The target was NADH-quinone oxidoreductase subunit 2 from Lachnospiraceae.

Target sequence: MKEEIREIIDYYSKQRNPQEQENIVAMLREIQEAEGCITMKVQEEAAEALGVKPSVLSCIIKRYPSLKEVDYAHEMVLCTGKSCQCKNSMEILDMVRKEFGISKDGISADGSFHLTTRNCLKQCRTSPNMLLDGELYANLTKEKVISLLEKRR

Starting minibinder sequence: GYFRDASKKDQIKLVRKRFIMLLMKKPGDSQEELFKFVIKQSQYLSDKGIEALFDIYLAIIDN

This is the structural model for those sequences.
């Protein structure tokens, strides 16, 4: 673990109220800024220093969209709205999970993608839709999704 | 699992009830007081218990 990360943990563990939400989040943001993500090893050391369980940090990271546990390069958000207009999105979701080996945490087998789903991207007329690194891609097919993802491997 | 013995299920129910009671007594109180309660209770819970507690916390503050 980098000495910079140890210094960040030490600084925040010595604050007046180290277990306050803003203190924990500030620590996690600085770690991520320095290292790109907040690994499980770093979470264990930070948790011990703050006097909290490691799963507390994991829960916080999962709830803050800007924080990540893995240094994946790309974020994919697939619309899986339950309206009848979005039925094809489930076939695309199943294909992506199978072909790219998406874990239960949403990380592709090669570690390059993080997949999440949303019920609605407010673009149902052009479904199936996804966001890839914040850019909207509409009228998706399995082939188009494969092409978009393969270009970013 | 949860705590070490059979009374753990009863403790989880008590923690959830207490969490709800705190919210009813101080509606609109700072998220930090709710967060402090979550951190305190997490010391007595398994990883799955902590996840459940955070799910409840987030459902409340997102309203």
């Amino acid at each position: 673990m980098k000495e910079e990360i140890r210094e960040i943990i030490d600084y925040y563990s010595k604050q007046r109220n180290p277990q306050e939400q803003e203190n924990i989040v500030a620590m996690l943001r600085e770690i991520q800024e320095a290292e790109g993500c907040i690994t499980m090893k770093v979470q264990e050391e930070a948790a011990e220093a703050l006097g909290v369980k490691p799963s507390v940090l994991s829960c916080i990271i999962k709830r803050y969209p800007s924080l990540k546990e893995v240094d994946y390069a790309h974020e994919m958000v697939l619309c899986t709205g339950k309206s009848c207009q979005c039925k094809n999105s489930m076939e695309i979701l199943d294909m992506v999970r199978k072909e790219f080996g998406i874990s239960k945490d949403g990380i592709s087998a090669d570690g390059s993608f993080h997949l999440t789903t949303r019920n609605c991207l407010k673009q149902c007329r052009t479904s199936p839709n996804m966001l890839l690194d914040g850019e909207l891609y509409a009228n998706l097919t399995k082939e188009k999704v494969i092409s978009l993802l393969e270009k970013r491997r | 699992g949860y705590f070490r013995d059979a009374s753990k299920k009863d403790q989880i129910k008590l923690v959830r009830k207490r969490f709800i009671m705190l919210l009813m007594k101080k509606p609109g109180d700072s998220q930090e007081e709710l967060f402090k309660f979550v951190i305190k209770q997490s010391q007595y819970l398994s990883d799955k218990g902590i996840e459940a507690l955070f799910d409840i916390y987030l459902a409340i503050i997102d309203n």

All structures and binding outcomes described here were predicted computationally, and none was measured.

The first mutant carried F35H, in helix 2 of the binder, where the phenylalanine lay against target residues E20, Q21, I24 and I60. It scored below the starting design, which remained the parent. The histidine stayed against target E20 and Q21 and formed hydrogen bonds to the backbone of Q19 and Q21, but no longer reached I24 or I60. Binder Q43 also lost its hydrogen bond to the backbone of target G51. The new polar bonds probably did not make up for the lost contact with the isoleucines.

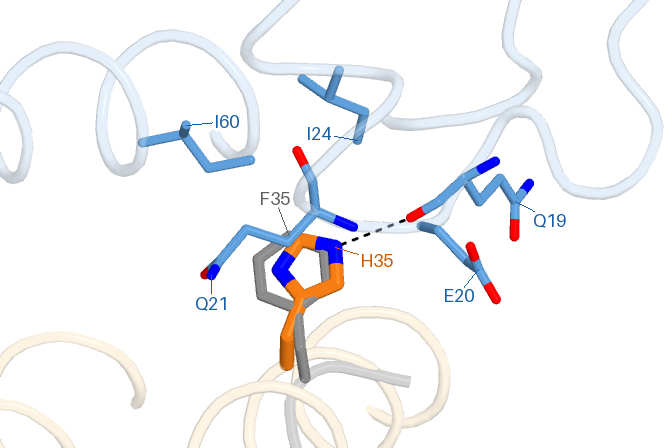
F35H beside target Q19, E20, Q21, I24 and I60, with the old side chain in gray, the new one in orange and target residues in blue. Only one of the repeated predictions is pictured each time, with dashes for its possible hydrogen bonds; a bond that most other predictions lack is treated as absent in the text.

F35M exchanged the same ring, with its contacts to target E20, Q21, I24 and I60, for a flexible hydrophobic chain. This mutant scored far below the parent and could not be placed on the target with confidence. Hydrophobicity alone was apparently not enough, and the flat, rigid shape of the ring may have mattered.

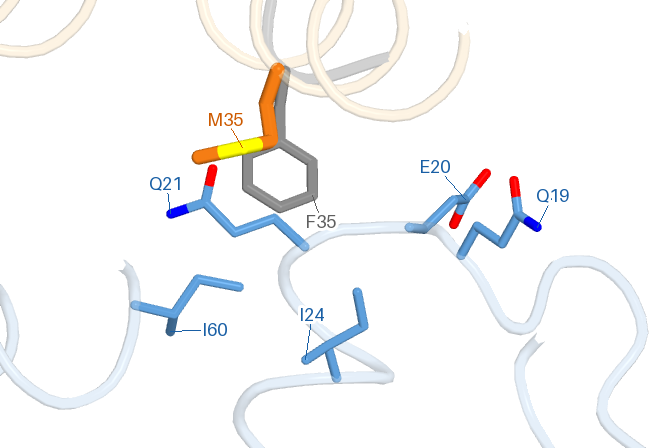
F35M overlaid on the parent's pose, with target Q19, E20, Q21, I24 and I60.

With F35Q, an amide took the place of the ring on that partly polar, partly hydrophobic patch. The score fell far below the parent's. No reliable bound arrangement emerged, but glutamine would be expected to cover the target's isoleucines poorly.

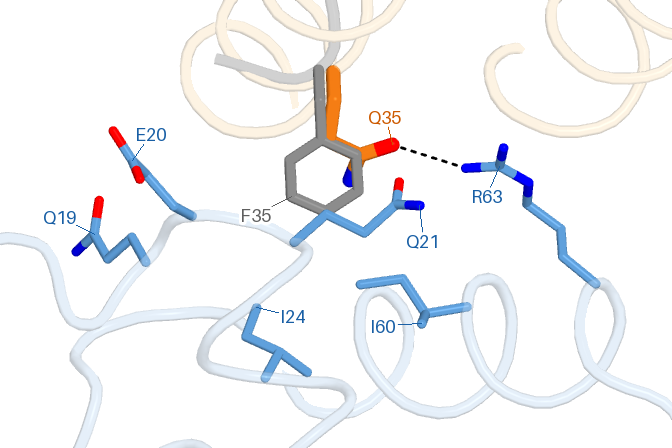
F35Q among target Q19, E20, Q21, I24, I60 and R63.

The replacement E32K reversed a charge in binder helix 2, where the glutamate had rested against the similarly charged target E20. The mutant scored above the parent and took its place. K32 made no persistent contact with the target, and binder F54 lost its contact with target I60. The gain therefore most likely came from removing the repulsion between neighboring carboxylates, since no new salt bridge was seen.

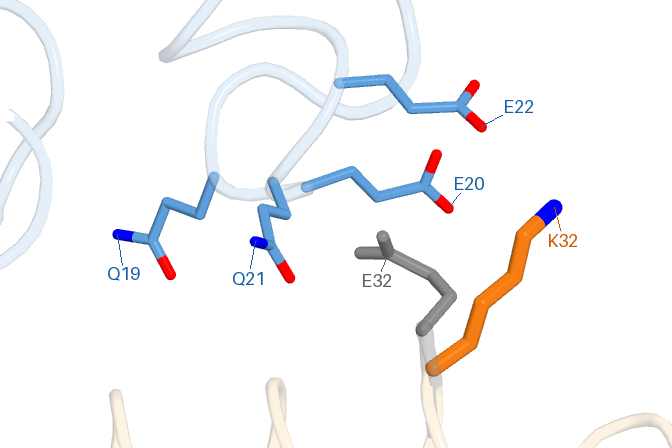
E32K near target Q19, E20, Q21 and E22.

On the parent now carrying E32K, L58D put an acid in helix 3, where the leucine had leaned on target R63. It scored far below that parent, and its position on the target was uncertain. Although aspartate can pair with arginine, the long arginine side chain also offers a surface for nonpolar packing, which the leucine probably used. Aspartate also tends to destabilize helices.

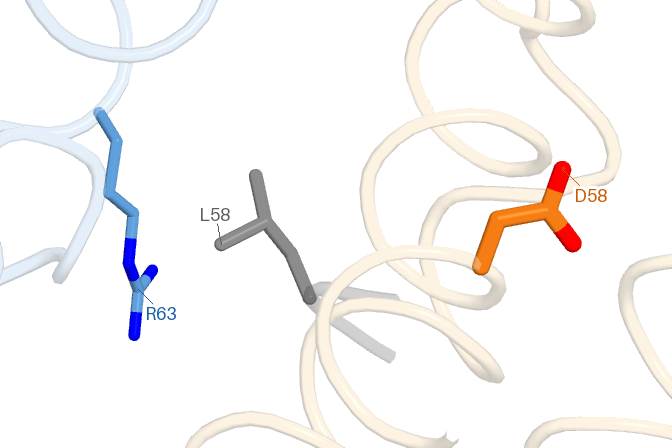
L58D superimposed on the parent's pose beside target R63.

Y57I altered the adjacent binder position, whose tyrosine was hydrogen-bonded to target Q21. The result was a score far below the parent's. Isoleucine found no lasting partner on the target, although binder F54 regained contact with target I60. A short branched side chain without a hydroxyl presumably could neither reach Q21 nor replace the bond to it.

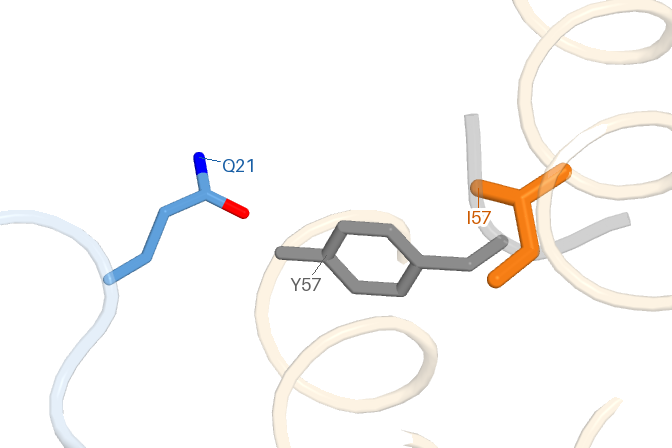
Y57I and target Q21.

F19K introduced a charge into helix 1 of the binder, at a phenylalanine that had no regular contact with the target. This mutant scored far below the parent. The lysine did not engage the target either, while binder I39 and F54 gained contacts with target Q19 and I60, respectively. These contacts did not explain the drop. One possibility is that F19 supported the binder's own hydrophobic core, where a charge would be costly.

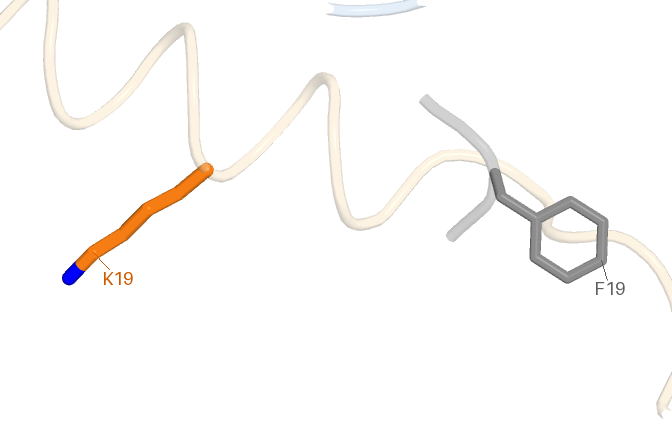
F19K, with the parent binder overlaid on the mutant's pose and no target residue near enough to show.

In helix 3, F54Y added a hydroxyl to a binder ring that sat on target V56 and C59. The mutant came in far below the parent, with no dependable model of the complex. Because this patch of the target is largely nonpolar, the hydroxyl may have been buried without a partner or may simply have lacked room.

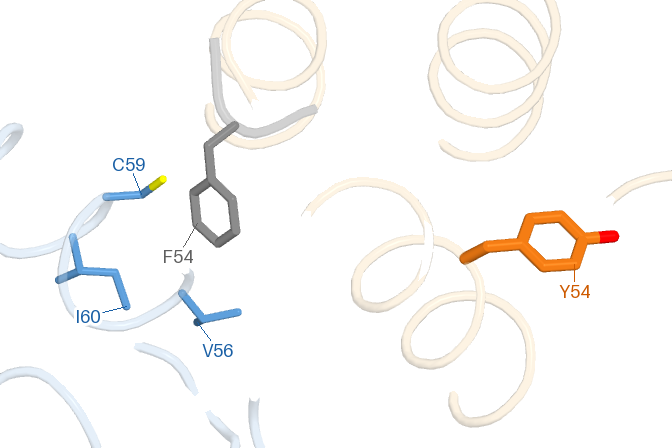
F54Y placed on the parent's pose, with target V56, C59 and I60.

Binder S42, in helix 2, only grazed target K53 and V56, and S42E made it longer and negatively charged. That replacement scored far below the parent and left the binding geometry unresolved. Any attraction to K53 was perhaps outweighed by the cost of fitting a larger, charged group next to V56.

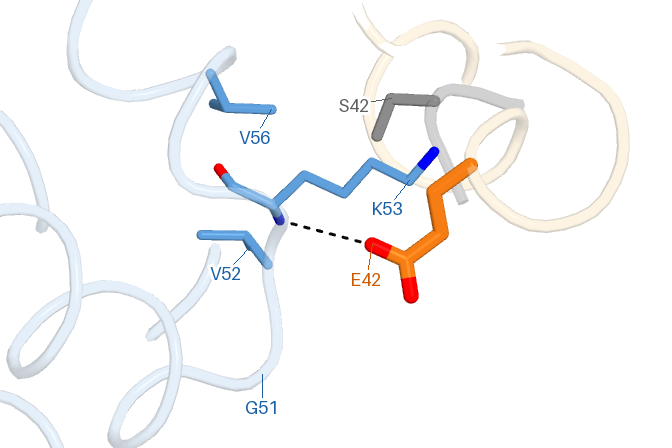
S42E alongside target G51, V52, K53 and V56.

F35T returned to binder position 35, where the phenylalanine of the current parent contacted target Q21 and I24. The threonine mutant scored far below the parent. It had no trustworthy placement on the target, and the likely reason was that a small, partly polar side chain left much of the ring's space empty.

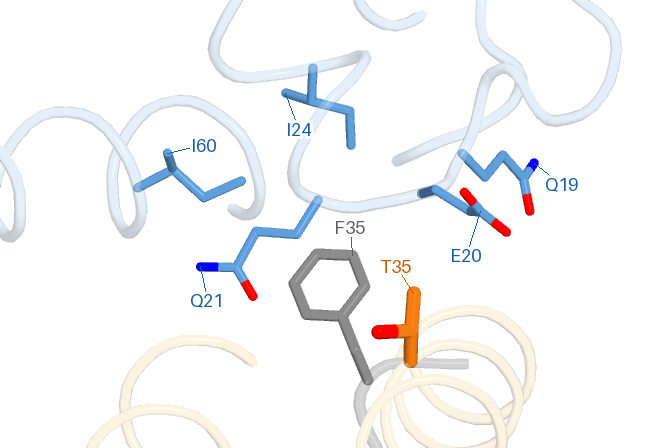
F35T overlaid on the parent's pose, with target Q19, E20, Q21, I24 and I60.

F35I substituted a branched, fully hydrophobic side chain for the same ring against target Q21 and I24. It too scored far below the parent and gave no well-defined complex. Together with the methionine result, this suggested that an aliphatic side chain could not reproduce the broad face of an aromatic ring here.

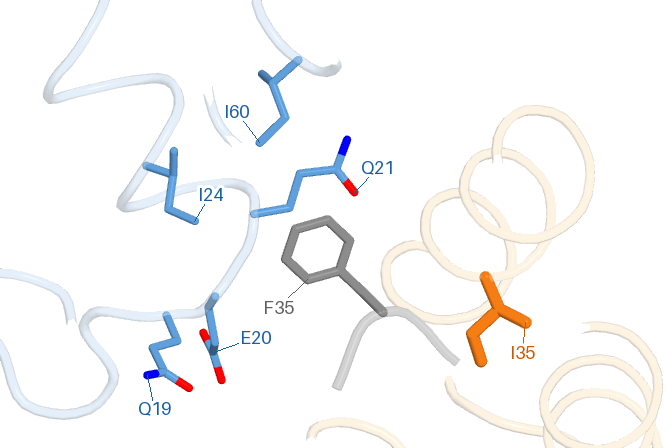
F35I superimposed on the parent's pose among target Q19, E20, Q21, I24 and I60.

F35Q was then tested in the presence of E32K, again replacing the ring that met target Q21 and I24. As before, the score was far below the parent's and the bound position was uncertain. Removing the nearby charge repulsion had evidently not made the ring dispensable.

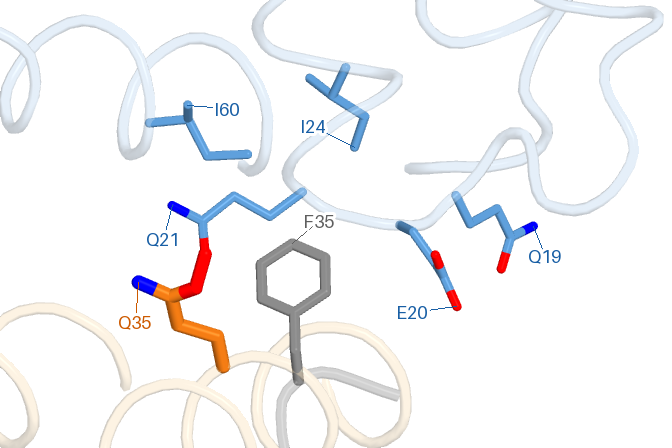
F35Q in the E32K background, with target Q19, E20, Q21, I24 and I60.

One turn further along binder helix 2, I39S put a small polar residue in place of an isoleucine that touched target V56. The parent scored far above this mutant, for which no convincing complex was predicted. Serine probably removed hydrophobic bulk that helped seat the helix on the target.

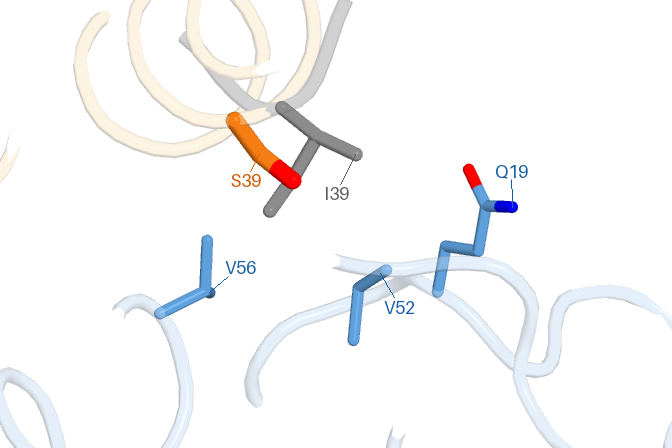
I39S near target Q19, V52 and V56.

F35H was also repeated in the E32K background, exchanging the phenyl ring on target Q21 and I24 for an imidazole. Here it scored far below the parent. Histidine again bonded to the backbone of target Q19 and Q21 and lay against E20 and Q21, but not I24. Binder F54 gained contact with target I60, while binder I39 lost target V56. Histidine was the only replacement at position 35 to give a defined complex, which suggested that a flat ring helped positioning and that a larger, nonpolar one better suited I24.

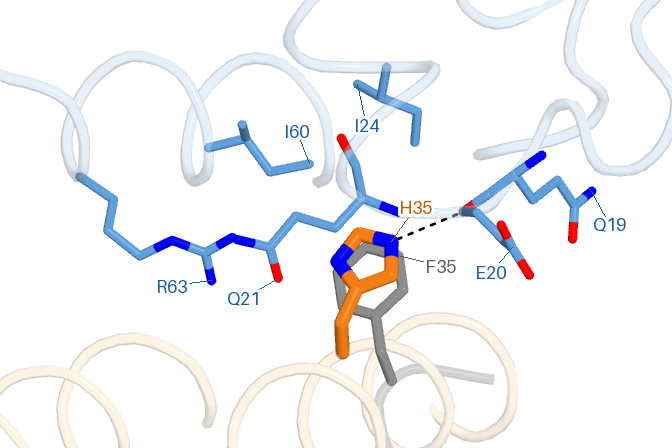
F35H in the E32K background, with target Q19, E20, Q21, I24, I60 and R63.

D29I placed a hydrophobic residue in the binder loop before helix 2, where the aspartate had no consistent contact with the target. This mutant scored above the parent, and D29I was carried forward with E32K. I29 likewise had no stable target partner, but binder I39 shifted from target V56 to Q19, and binder F54 recovered target I60. The contacts gave no direct explanation. The replacement may have adjusted how the helices sat, or reduced longer-range repulsion from acidic target residues such as E20.

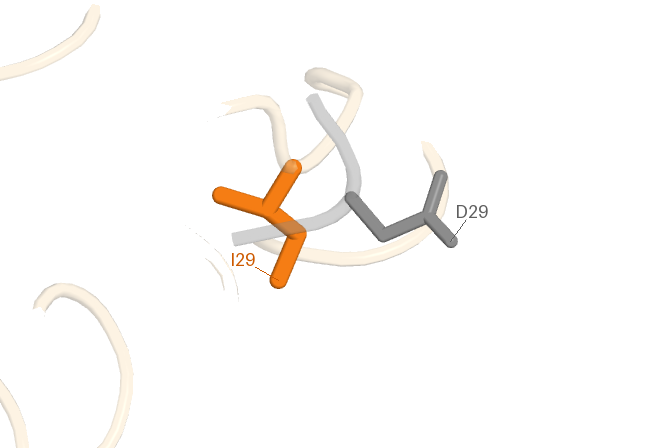
D29I, with the parent binder superimposed on the mutant's pose and no target residue within drawing range.

L58F introduced an aromatic ring in helix 3, at the binder leucine that rested on target R63. Its score was above that of the parent, and it became the new parent with both earlier replacements retained. F58 kept the contact with R63, and binder Y57 now lay against target Q21 as well as bonding to it. The ring plausibly offered the arginine a broader surface, consistent with the earlier indication from aspartate that packing mattered more than charge at this position.

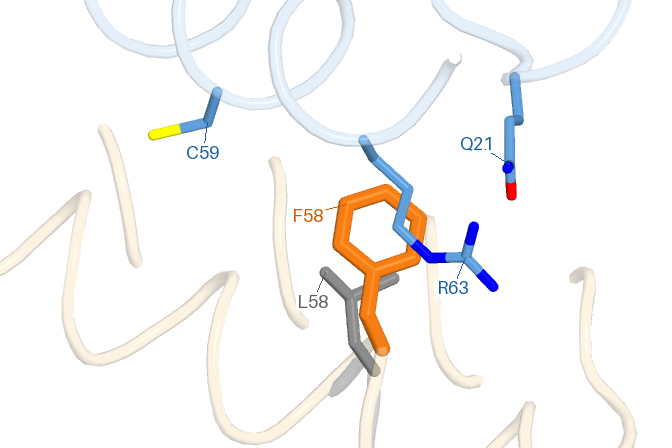
L58F with target Q21, C59 and R63.

S42V placed a branched hydrophobic residue in helix 2, where the binder serine made only glancing contact with target K53 and V56. The mutant scored below the parent and was not retained. Valine did settle against both residues, but binder Q43 lost its hydrogen bond to the backbone of target G51, binder D47 lost its packing against target S55, and binder I50 lost contact with target K53. Binder R4 also came close to the like charge of K53. As with glutamate, the added bulk may have disturbed the surrounding fit.

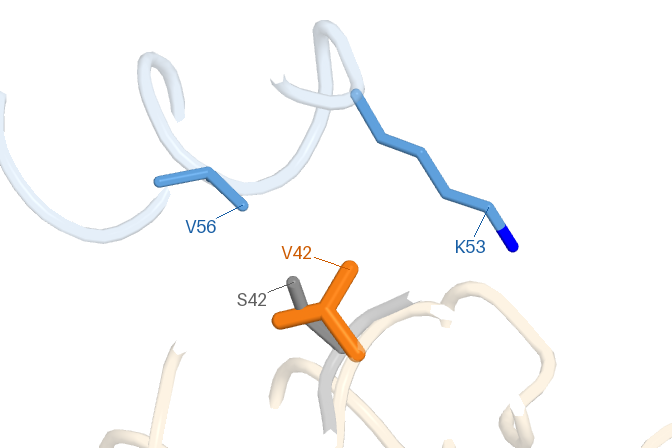
S42V beside target K53 and V56.

The best design overall combined D29I, E32K and L58F. It scored far above the starting design, and its interface was predicted with confidence.

Final minibinder sequence: GYFRDASKKDQIKLVRKRFIMLLMKKPGISQKELFKFVIKQSQYLSDKGIEALFDIYFAIIDN

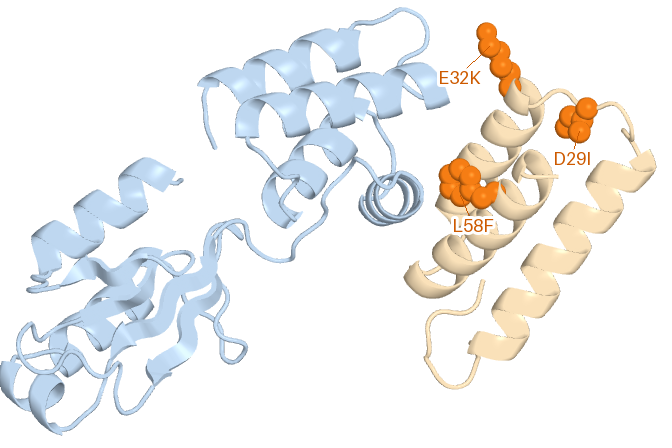
The whole final complex, with the target in pale blue, the binder in pale orange and the side chains introduced by D29I, E32K and L58F as orange spheres.

Overall, the predictions favored a binder that presented aromatic and other hydrophobic side chains from helices 2 and 3. Phenylalanine at position 35, against target E20, Q21 and I24, was preferred to every polar or aliphatic alternative tried. Position 39 favored a bulky hydrophobe over serine next to target Q19 and V52, and position 54 favored a ring without a hydroxyl on target V56, C59 and I60. Tyrosine at position 57 supplied both reach and a hydrogen bond to target Q21. Against target R63, position 58 did best with phenylalanine, followed by leucine, with aspartate far behind.

Several contacts that were not tested by replacement completed the modelled interface. Binder Q43 bonded to the backbone of target G51, the backbone of binder L45 to target K53, and binder D47 to target S55. Binder I50 lay across target K53, S55 and V56, and binder D62 formed a salt bridge with target R63.

Around these contacts, the predictions favored lysine over an acid at binder position 32, near target E20, isoleucine over aspartate at position 29, a small serine at position 42, and retention of F19 in helix 1. They argued against giving up aromatic packing for polar bonds, crowding position 42, or adding an acid at position 42 or 58 merely because a basic target residue lay nearby.